# Shaping a minibinder against a Streptomyces DUF1963 protein

The target is a DUF1963 domain-containing protein from Streptomyces, possibly just one domain of it. Its binding site is mostly loops, mixing acidic, polar and hydrophobic side chains.

Target sequence: MLPAYAVEVGTEPMVRPARNSVGGRPFLDRGQEWPECFCGERMTLFFQFDIPGDVEPFGGDHLLVFHCRAHNDASEPQLADGRLVPKYWDAPQPPYPAPFWRVLIQSGAALPSPEAEPSVCALPLALRPFADTSDEEGGGAQTFKVGGNPSWVQEPEEYTCACGADLVYVCQVPEGMDFAVHPGLPEQPYSVRADTYWLFLGNEVYLLACPDRCDPAAVWPVNQN

Starting binder, 83 residues: SDRRQEFFRRLLEFFRDGADEEEIDELLADFDDGDRDRFKEILRRLVSRVKSDGPDELSPEEIARIEKLANMIERVLDRQERR

Backbone model:
């Protein structure tokens, strides 16, 4: 049975910077800038956490998920010769000239940003082990989790990194997960509720990452509904 | 697929702005029975998510609009299944 951890959003205000949080201060490796959308705005930090040590191959690494608040859509892969195109984390996402999102898996000594995420309300995350028992098709629980078995709501999707390595499933964000934002902020495109933001239209999101660690951003967010 | 995401974008727009049955019928055209069952499931989950106990409760007017739209979509799906 593959190690799996449910990612639980706490309700208590954060007292200090945390590495496992919705919003908050992103913990970024030296030299890693806060990602910016092609529109010039800093991308919103939705969540971050340390990947548990027994979740191979990224155990001990730090995951961060950034997504522009002004652009909200599904991700669309571009392939060349059966692989994701070179630097697919920077490649155009038609109709957008570049991705409106950035997912990072960092292996260095990350430090908290001097600034906190201004839009998403900061809450702590707890990662709790659970038995992610697969169904007859090999799918696990449809929940916010890291490790275990992806619960594909459509056909399974597999991608090969531009470097040639097959991407490895790391994390699943469930359909419709709401991220509370401070009052008075603009609604996202396609929003149907005030005071919350969604990732990728509220699709089920599967984060697949290059096991060769070609780049901290070598992660592809698969979207299904 | 690109069609599934276009469906989802349009559905979210319908929940925000409203839609009539002709718009819904056009959106749902050319899907097979398996796809329609999946879309009914998506619709139920989207309605639940939109109405859920998020940071703020929805107004009675918002709930009524959401329910009216959801009922219209289900009627179209049921009608198309009989083809």
């Amino acid at each position: 049975m593959l190690p799996a951890y449910a990612v639980e959003v706490g309700t208590e205000p954060m007292v200090r910077p945390a590495r496992n949080s919705v919003g908050g201060r992103p913990f970024l490796d030296r030299g890693q800038e806060w990602p910016e959308c092609f529109c010039g705005e800093r991308m919103t930090l939705f969540f971050q956490f340390d990947i548990p040590g027994d979740v191979e191959p990224f155990g001990g690494d730090h995951l961060l998920v950034f997504h522009c608040r002004a652009h909200n859509d599904a991700s669309e892969p571009q392939l060349a010769d059966g692989r994701l195109v070179p630097k697919y984390w920077d490649a155009p996402q038609p109709p957008y000239p570049a991705p409106f999102w950035r997912v990072l898996i960092q292996s260095g000594a990350a430090l908290p940003s001097p600034e906190a995420e201004p839009s998403v309300c900061a809450l702590p995350l707890a990662l709790r082990p659970f038995a992610d028992t697969s169904d007859e098709e090999g799918g696990g629980a449809q929940t916010f989790k890291v490790g275990g078995n992806p619960s594909w709501v459509q056909e399974p999707e597999e991608y090969t990194c531009a470097c040639g390595a097959d991407l490895v499933y790391v994390c699943q964000v469930p359909e419709g997960m709401d991220f509370a934002v401070h009052p008075g902020l603009p609604e996202q495109p396609y929003s149907v509720r005030a005071d919350t933001y969604w990732l990728f239209l509220g699709n089920e999101v599967y984060l697949l990452a290059c096991p060769d660690r070609c780049d901290p951003a070598a992660v592809w967010p698969v979207n299904q509904n | 697929s690109d069609r599934r995401q276009e469906f989802f974008r349009r559905l979210l727009e319908f929940f925000r702005d409203g839609a009539d049955e002709e718009e819904i019928d056009e959106l749902l055209a050319d899907f097979d029975d398996g796809d329609r069952d999946r879309f009914k499931e998506i619709l139920r989950r989207l309605v639940s998510r939109v109405k859920s106990d998020g940071p703020d409760e929805l107004s009675p007017e918002e709930i009524a609009r959401i329910e009216k739209l959801a009922n219209m979509i289900e009627r179209v799906l049921d009608r198309q299944e009989r083809r």

All structures and effects on binding are a prediction model's presumably reasonable guesses, not measurements.

Each design is compared with the template, the best binder so far. Substituted positions belong to the binder, and the residues they touch belong to the target.

## The two contact helices

Problem 1. R4, in helix 1, lies against Q154 and hydrogen-bonds to N225; the backbone of V50, in helix 3, bonds to R193. What follows from R to Y at position 4 with V to E at position 50?

Solution. The design underperforms in silico. Y4 only grazes the old partners, and E50 has no lasting contact. Either loss could be responsible.

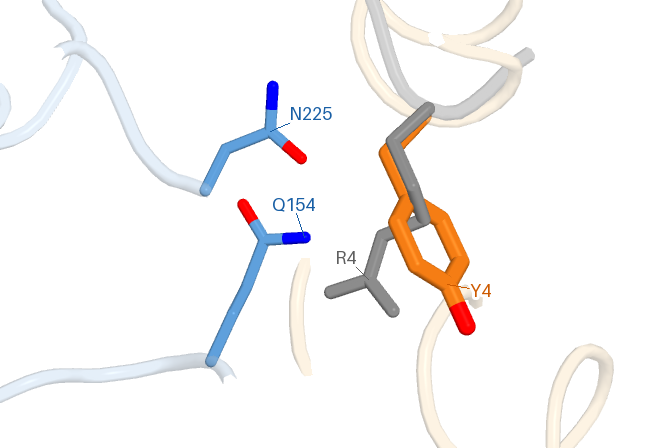
R to Y at position 4 near Q154 and N225, with the old side chain gray, the new one orange and target residues blue. In every panel, a dashed line is a polar contact in that particular model; some don't hold up in repeat predictions, and the text doesn't count them.

Problem 2. R9, in helix 1, forms a salt bridge with D73 and rests on Y190. What does R to K at position 9 do?

Solution. Predicted affinity is higher, and this becomes the template. K9 keeps both contacts and adds L201. Lysine's slimmer tip probably fits better while preserving the positive charge.

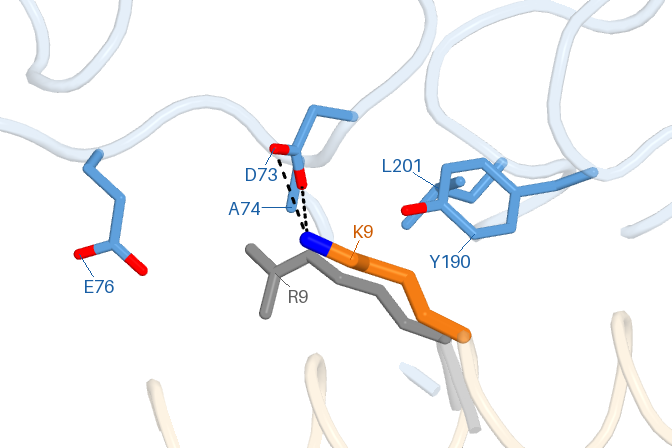
R to K at position 9 near D73, Y190 and L201.

Problem 3. R4 still holds Q154 and N225, while V50 touches V192 and R193. How does R to W at position 4 fare with V to Q at position 50?

Solution. The modelled interaction gets weaker. W4 bonds to N225 only through its own backbone, and Q50 merely brushes G176. As in design 1, an aromatic at 4 and a polar residue at 50 seem to make a poorer pair.

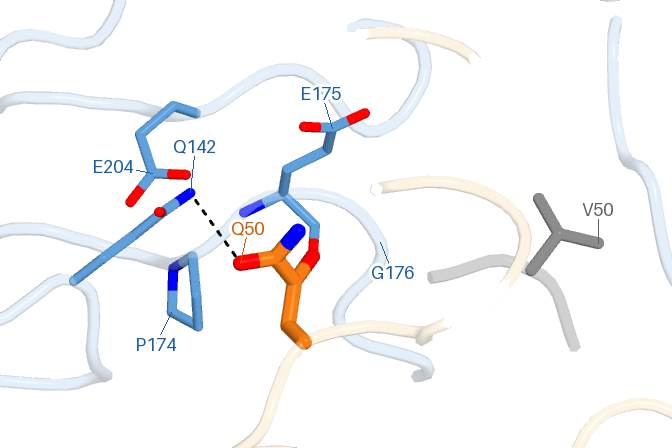
V to Q at position 50 near E175 and G176, with the old binder laid onto the new pose.

Problem 4. K9 pairs with D73; R49, in helix 3, lies on G176 and W198 and bonds to the G202 backbone. What about K to M at position 9 with R to L at position 49?

Solution. Predicted affinity is far lower, and no reliable binding arrangement emerges. Removing two positive charges beside an acidic surface is a plausible cause.

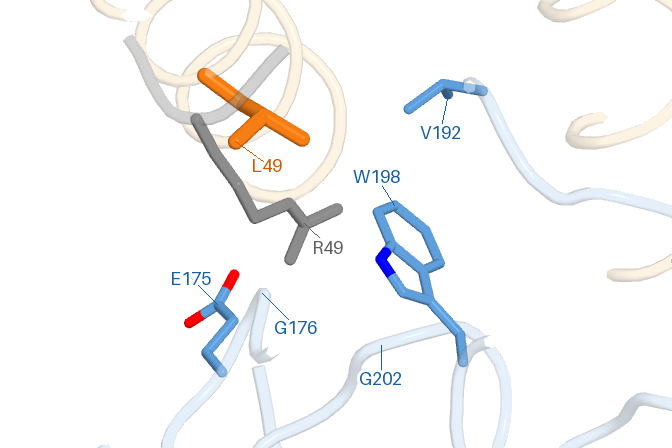
R to L at position 49 near E175, G176, W198 and G202.

## Helix 3 and the loop beyond it

Problem 5. In the binder's loop, D53 sits near the like-charged D178, and D56 near D195, with its backbone bonded to R193. What comes of D to V at position 53 and D to R at position 56?

Solution. This design outperforms the template in silico and replaces it. V53 nestles against V192, R193 and W198, and its backbone bonds to R193. R56 keeps its backbone bond, though its charge now lies near R193's. Relief of acidic repulsion and new hydrophobic packing may both contribute.

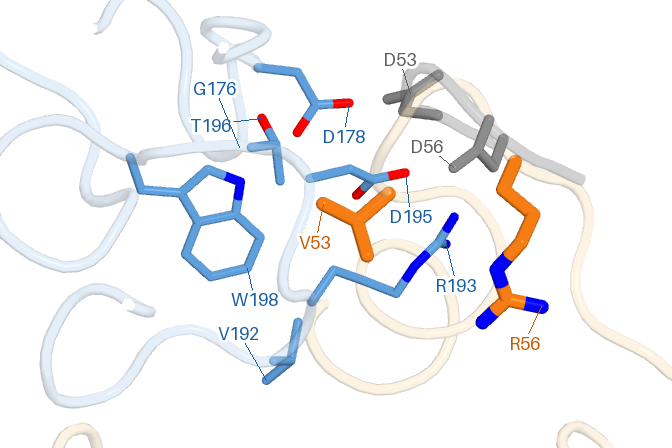
D to V at position 53 and D to R at position 56 near D178, V192, R193, D195 and W198.

Problem 6. R49 now touches E175 and G176 and bonds to the G202 backbone. How does R to K at position 49 compare?

Solution. The modelled interaction weakens. K49 gains a salt bridge with D178, a bond to the G176 backbone and contact with W198, but leaves E175 and G202. Charge alone seems insufficient; arginine's reach and branched tip probably matter.

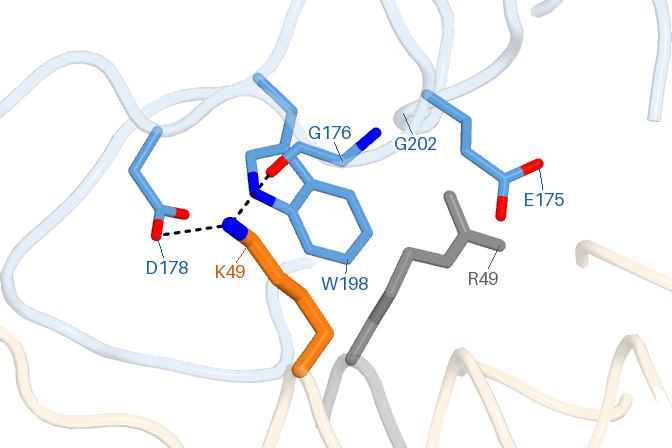
R to K at position 49 near E175, G176, D178, W198 and G202.

## Around Y190, W198 and N203

Problem 7. L12, in helix 1, sits on Y190, W198 and L201, and the loop's P55 rests on D195. What happens with L to F at position 12 and P to S at position 55?

Solution. The design underperforms badly in silico. F12 touches Y190 and V192 but misses W198 and L201, while S55 lets go of the target. The ring may fit poorly, or the loop may need proline's rigidity.

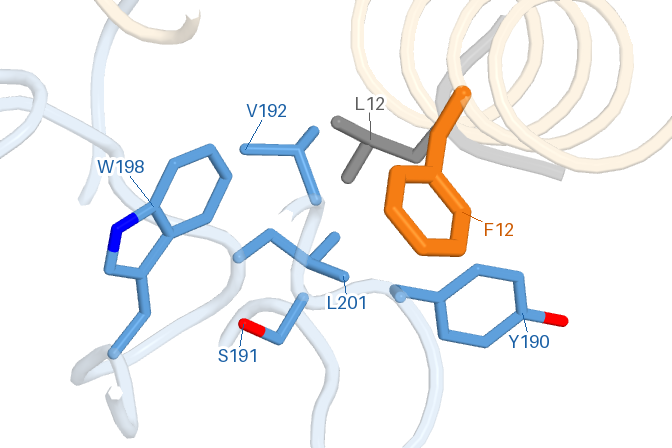
L to F at position 12 near Y190, V192, W198 and L201.

Problem 8. L12 and its neighbour E13 both touch Y190. What if L to F at position 12 accompanies E to W at position 13?

Solution. Predicted affinity is much lower, and the binder cannot be placed reliably. Two large rings may crowd Y190.

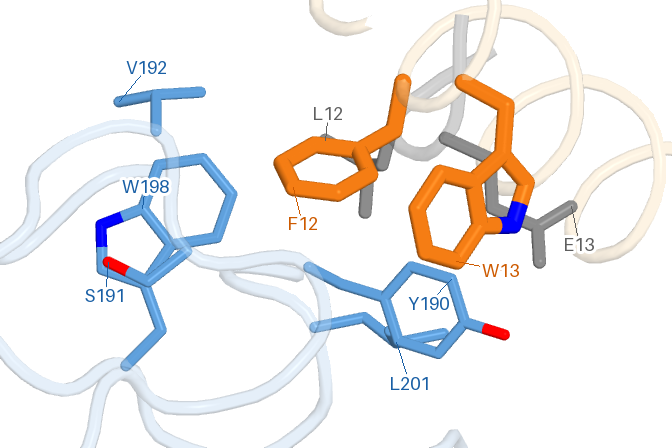
L to F at position 12 and E to W at position 13 near Y190, W198 and L201.

Problem 9. F8, in helix 1, lies against L201 and N225; S48, in helix 3, has no stable partner. What do F to Q at position 8 and S to R at position 48 bring?

Solution. The modelled interaction gets stronger, giving a new template. Q8 hydrogen-bonds to N203 and still touches N225, while R48 just reaches E175. The binder's R49 gains a salt bridge with E175, contact with W198 and a bond to the L201 backbone. That firmer seating may explain the gain, though neither substitution is tested alone.

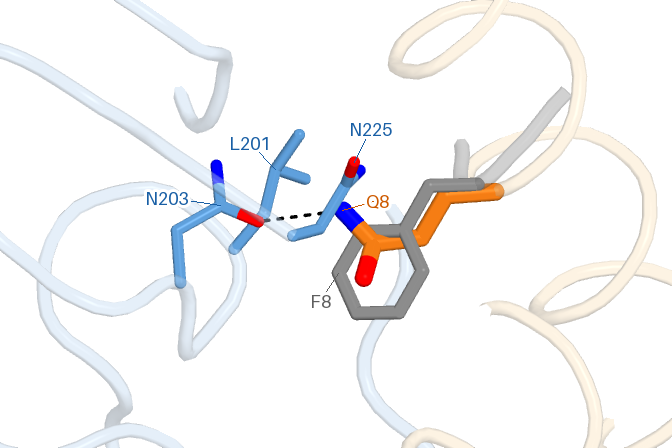
F to Q at position 8 near L201, N203 and N225.

Problem 10. Q5, in helix 1, touches A74 and bonds to N203 and N225; L12 lies on Y190 and W198. How do Q to N at position 5 and L to F at position 12 fare?

Solution. Predicted affinity is lower. N5 keeps both bonds and trades A74 for L201, and F12 adds V192 and L201. The binder's R49, however, loses its bond to L201, so the extra packing may disturb a more useful contact.

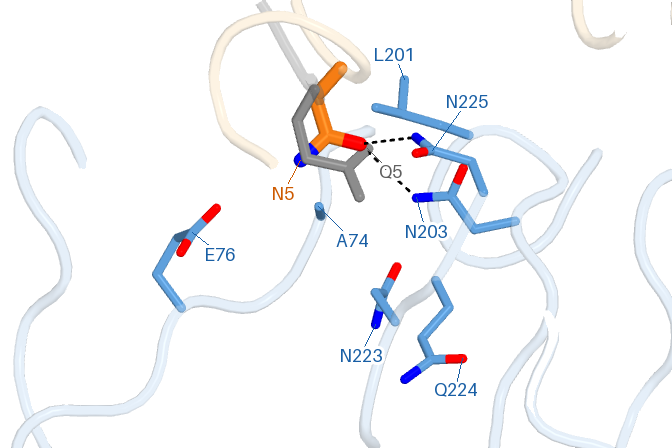
Q to N at position 5 near A74, L201, N203 and N225.

## The acidic side: E175, D178 and D195

Problem 11. R49 pairs with E175, touches G176 and W198, and bonds to the L201 and G202 backbones; P55 meets D195. What results from R to L at position 49 with P to V at position 55?

Solution. The modelled interaction gets far weaker. L49 only leans on E175, V55 has no steady partner, and the binder's loop loses backbone bonds to D178 and R193. Leucine cannot supply arginine's polar bonds, which likely accounts for part of the drop.

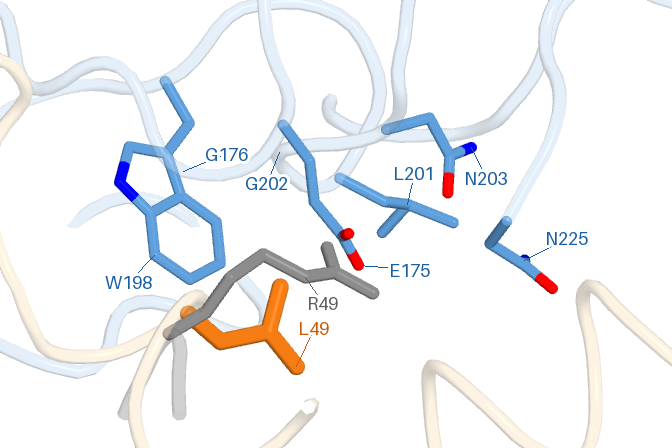
R to L at position 49 near E175, W198, L201 and G202.

Problem 12. L12 touches Y190 and W198, and P55 touches D195. With Q8 and R48 in the template, how do L to F at position 12 and P to S at position 55 perform?

Solution. Again, predicted affinity is far lower. F12 keeps both partners and adds L201, while S55 hardly reaches D195. A looser loop may contribute, but these small contact changes do not explain so large a drop.

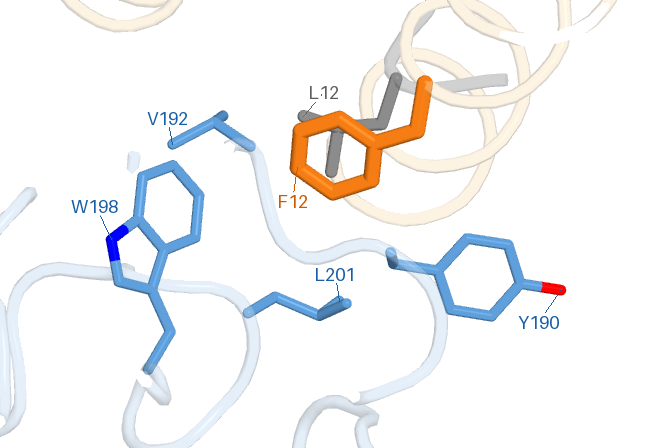
L to F at position 12 near Y190, W198 and L201.

Problem 13. R45, in helix 3, lies on V153 and forms a salt bridge with E175; P55 rests on D195. What about R to V at position 45 and P to E at position 55?

Solution. The design underperforms heavily in silico, with no dependable placement. Valine cannot form the salt bridge, and glutamate may be repelled by D195.

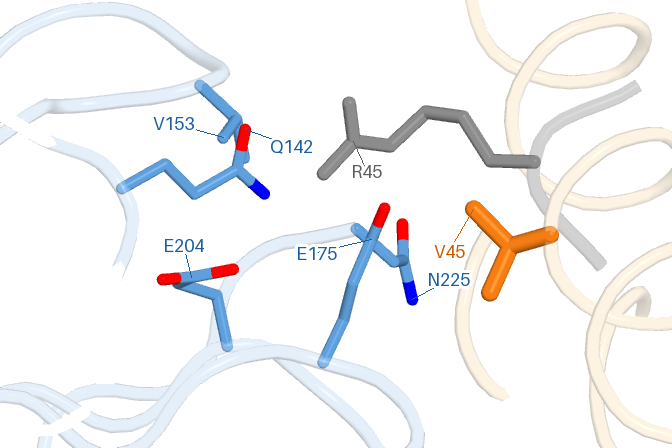
R to V at position 45 near V153 and E175.

## Helix 1 and the loop, near Y190 and R193

Problem 14. Q8 bonds to N203 and touches N225, and E13 rests on Y190. What is the effect of Q to A at position 8 with E to M at position 13?

Solution. Predicted affinity is about the same, and the template stays. A8 only skims N225, while M13 still touches Y190. Unless the substitutions offset each other, the Q8 hydrogen bond is dispensable, so design 9 may owe more to removing phenylalanine or adding R48.

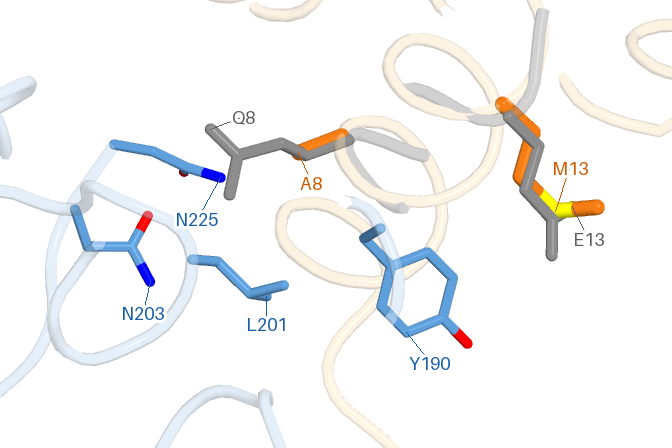
Q to A at position 8 and E to M at position 13 near Y190, N203 and N225.

Problem 15. L12 sits on Y190 and W198, and R56 bonds through its backbone to the like-charged R193. What do L to F at position 12 and R to E at position 56 do?

Solution. The modelled interaction is much weaker, and the binder shifts. F12 exchanges W198 for V192, E56 makes no lasting contact, and the binder's R49 leaves E175 for D178. Ring bulk or renewed repulsion from D195 could be the cause.

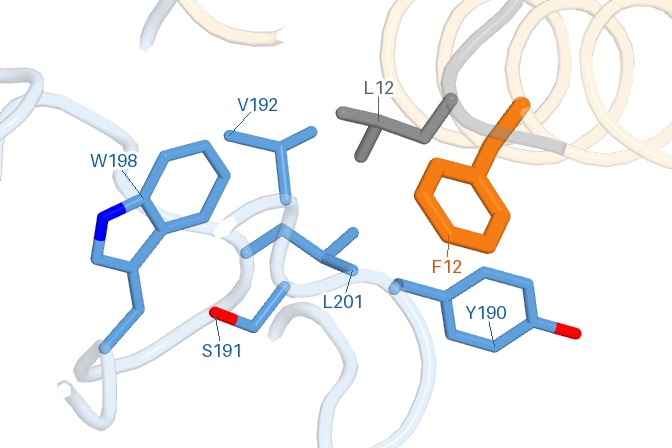
L to F at position 12 near Y190, V192 and W198.

Problem 16. In helix 1, E13 touches Y190 and F15 grazes V192. How does E to Q at position 13 fare with F to L at position 15?

Solution. It underperforms in silico. Both residues keep their contacts, leaving the decline unexplained.

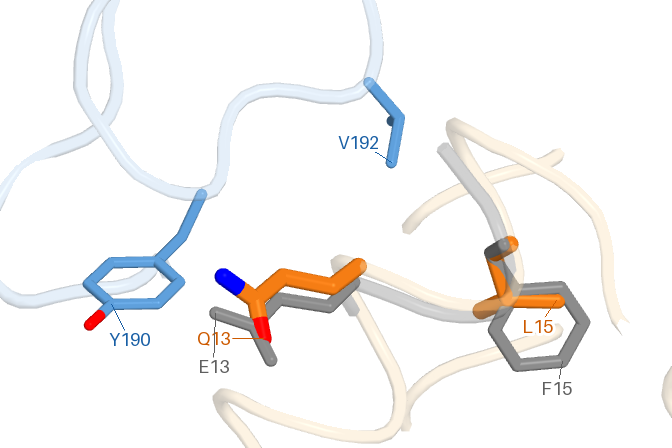
E to Q at position 13 and F to L at position 15 near Y190 and V192.

Problem 17. R16, in helix 1, brushes Y190, S191 and V192; the backbone of loop residue G54 bonds to D178. What follows from R to N at position 16 and G to Y at position 54?

Solution. Predicted affinity is far lower, with no trustworthy arrangement of the complex. The loop may need glycine's small size and backbone freedom, though losing R16 could also matter.

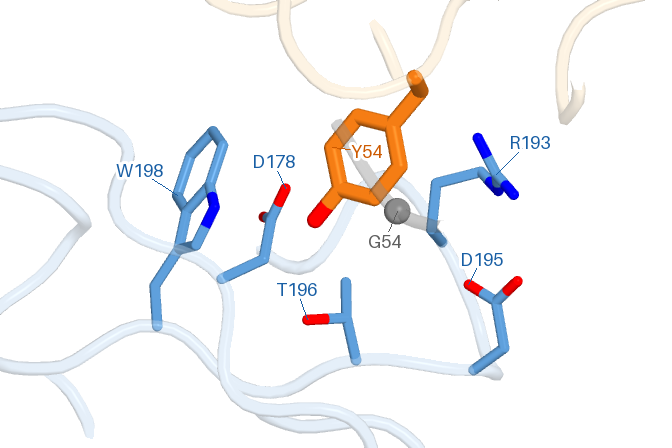
G to Y at position 54 near D178, R193 and D195, with the variant laid onto the earlier design's pose.

## What the target wants

Design 9 is the best overall, far outperforming the start in silico with a confidently modelled interface. It carries Q8, K9, R48, V53 and R56.

Its sequence: SDRRQEFQKRLLEFFRDGADEEEIDELLADFDDGDRDRFKEILRRLVRRVKSVGPRELSPEEIARIEKLANMIERVLDRQERR

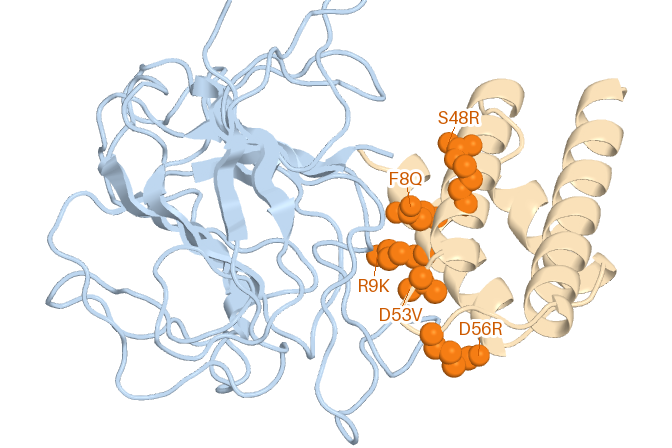
The final complex, with the target pale blue, the binder pale orange and side chains that differ from the start as orange spheres.

In helix 1, the predictions favor R4 and Q5 bonding around the target's N225, lysine at 9 for D73, and leucine at 12 against Y190 and W198. Position 8 appears to accept glutamine or alanine.

In helix 3, they favor arginines at 45 and 49 facing the target's E175, and valine at 50 against V192. In the loop, they favor hydrophobic V53 on the target's W198, G54 and P55 beside D178 and D195, and backbone bonds to R193.

They disfavor acidic residues in that loop, replacements for R49 or P55, and aromatic rings at 4 or 12. Most of these preferences come from paired substitutions; only the choices of lysine at 9 and arginine over lysine at 49 are tested alone.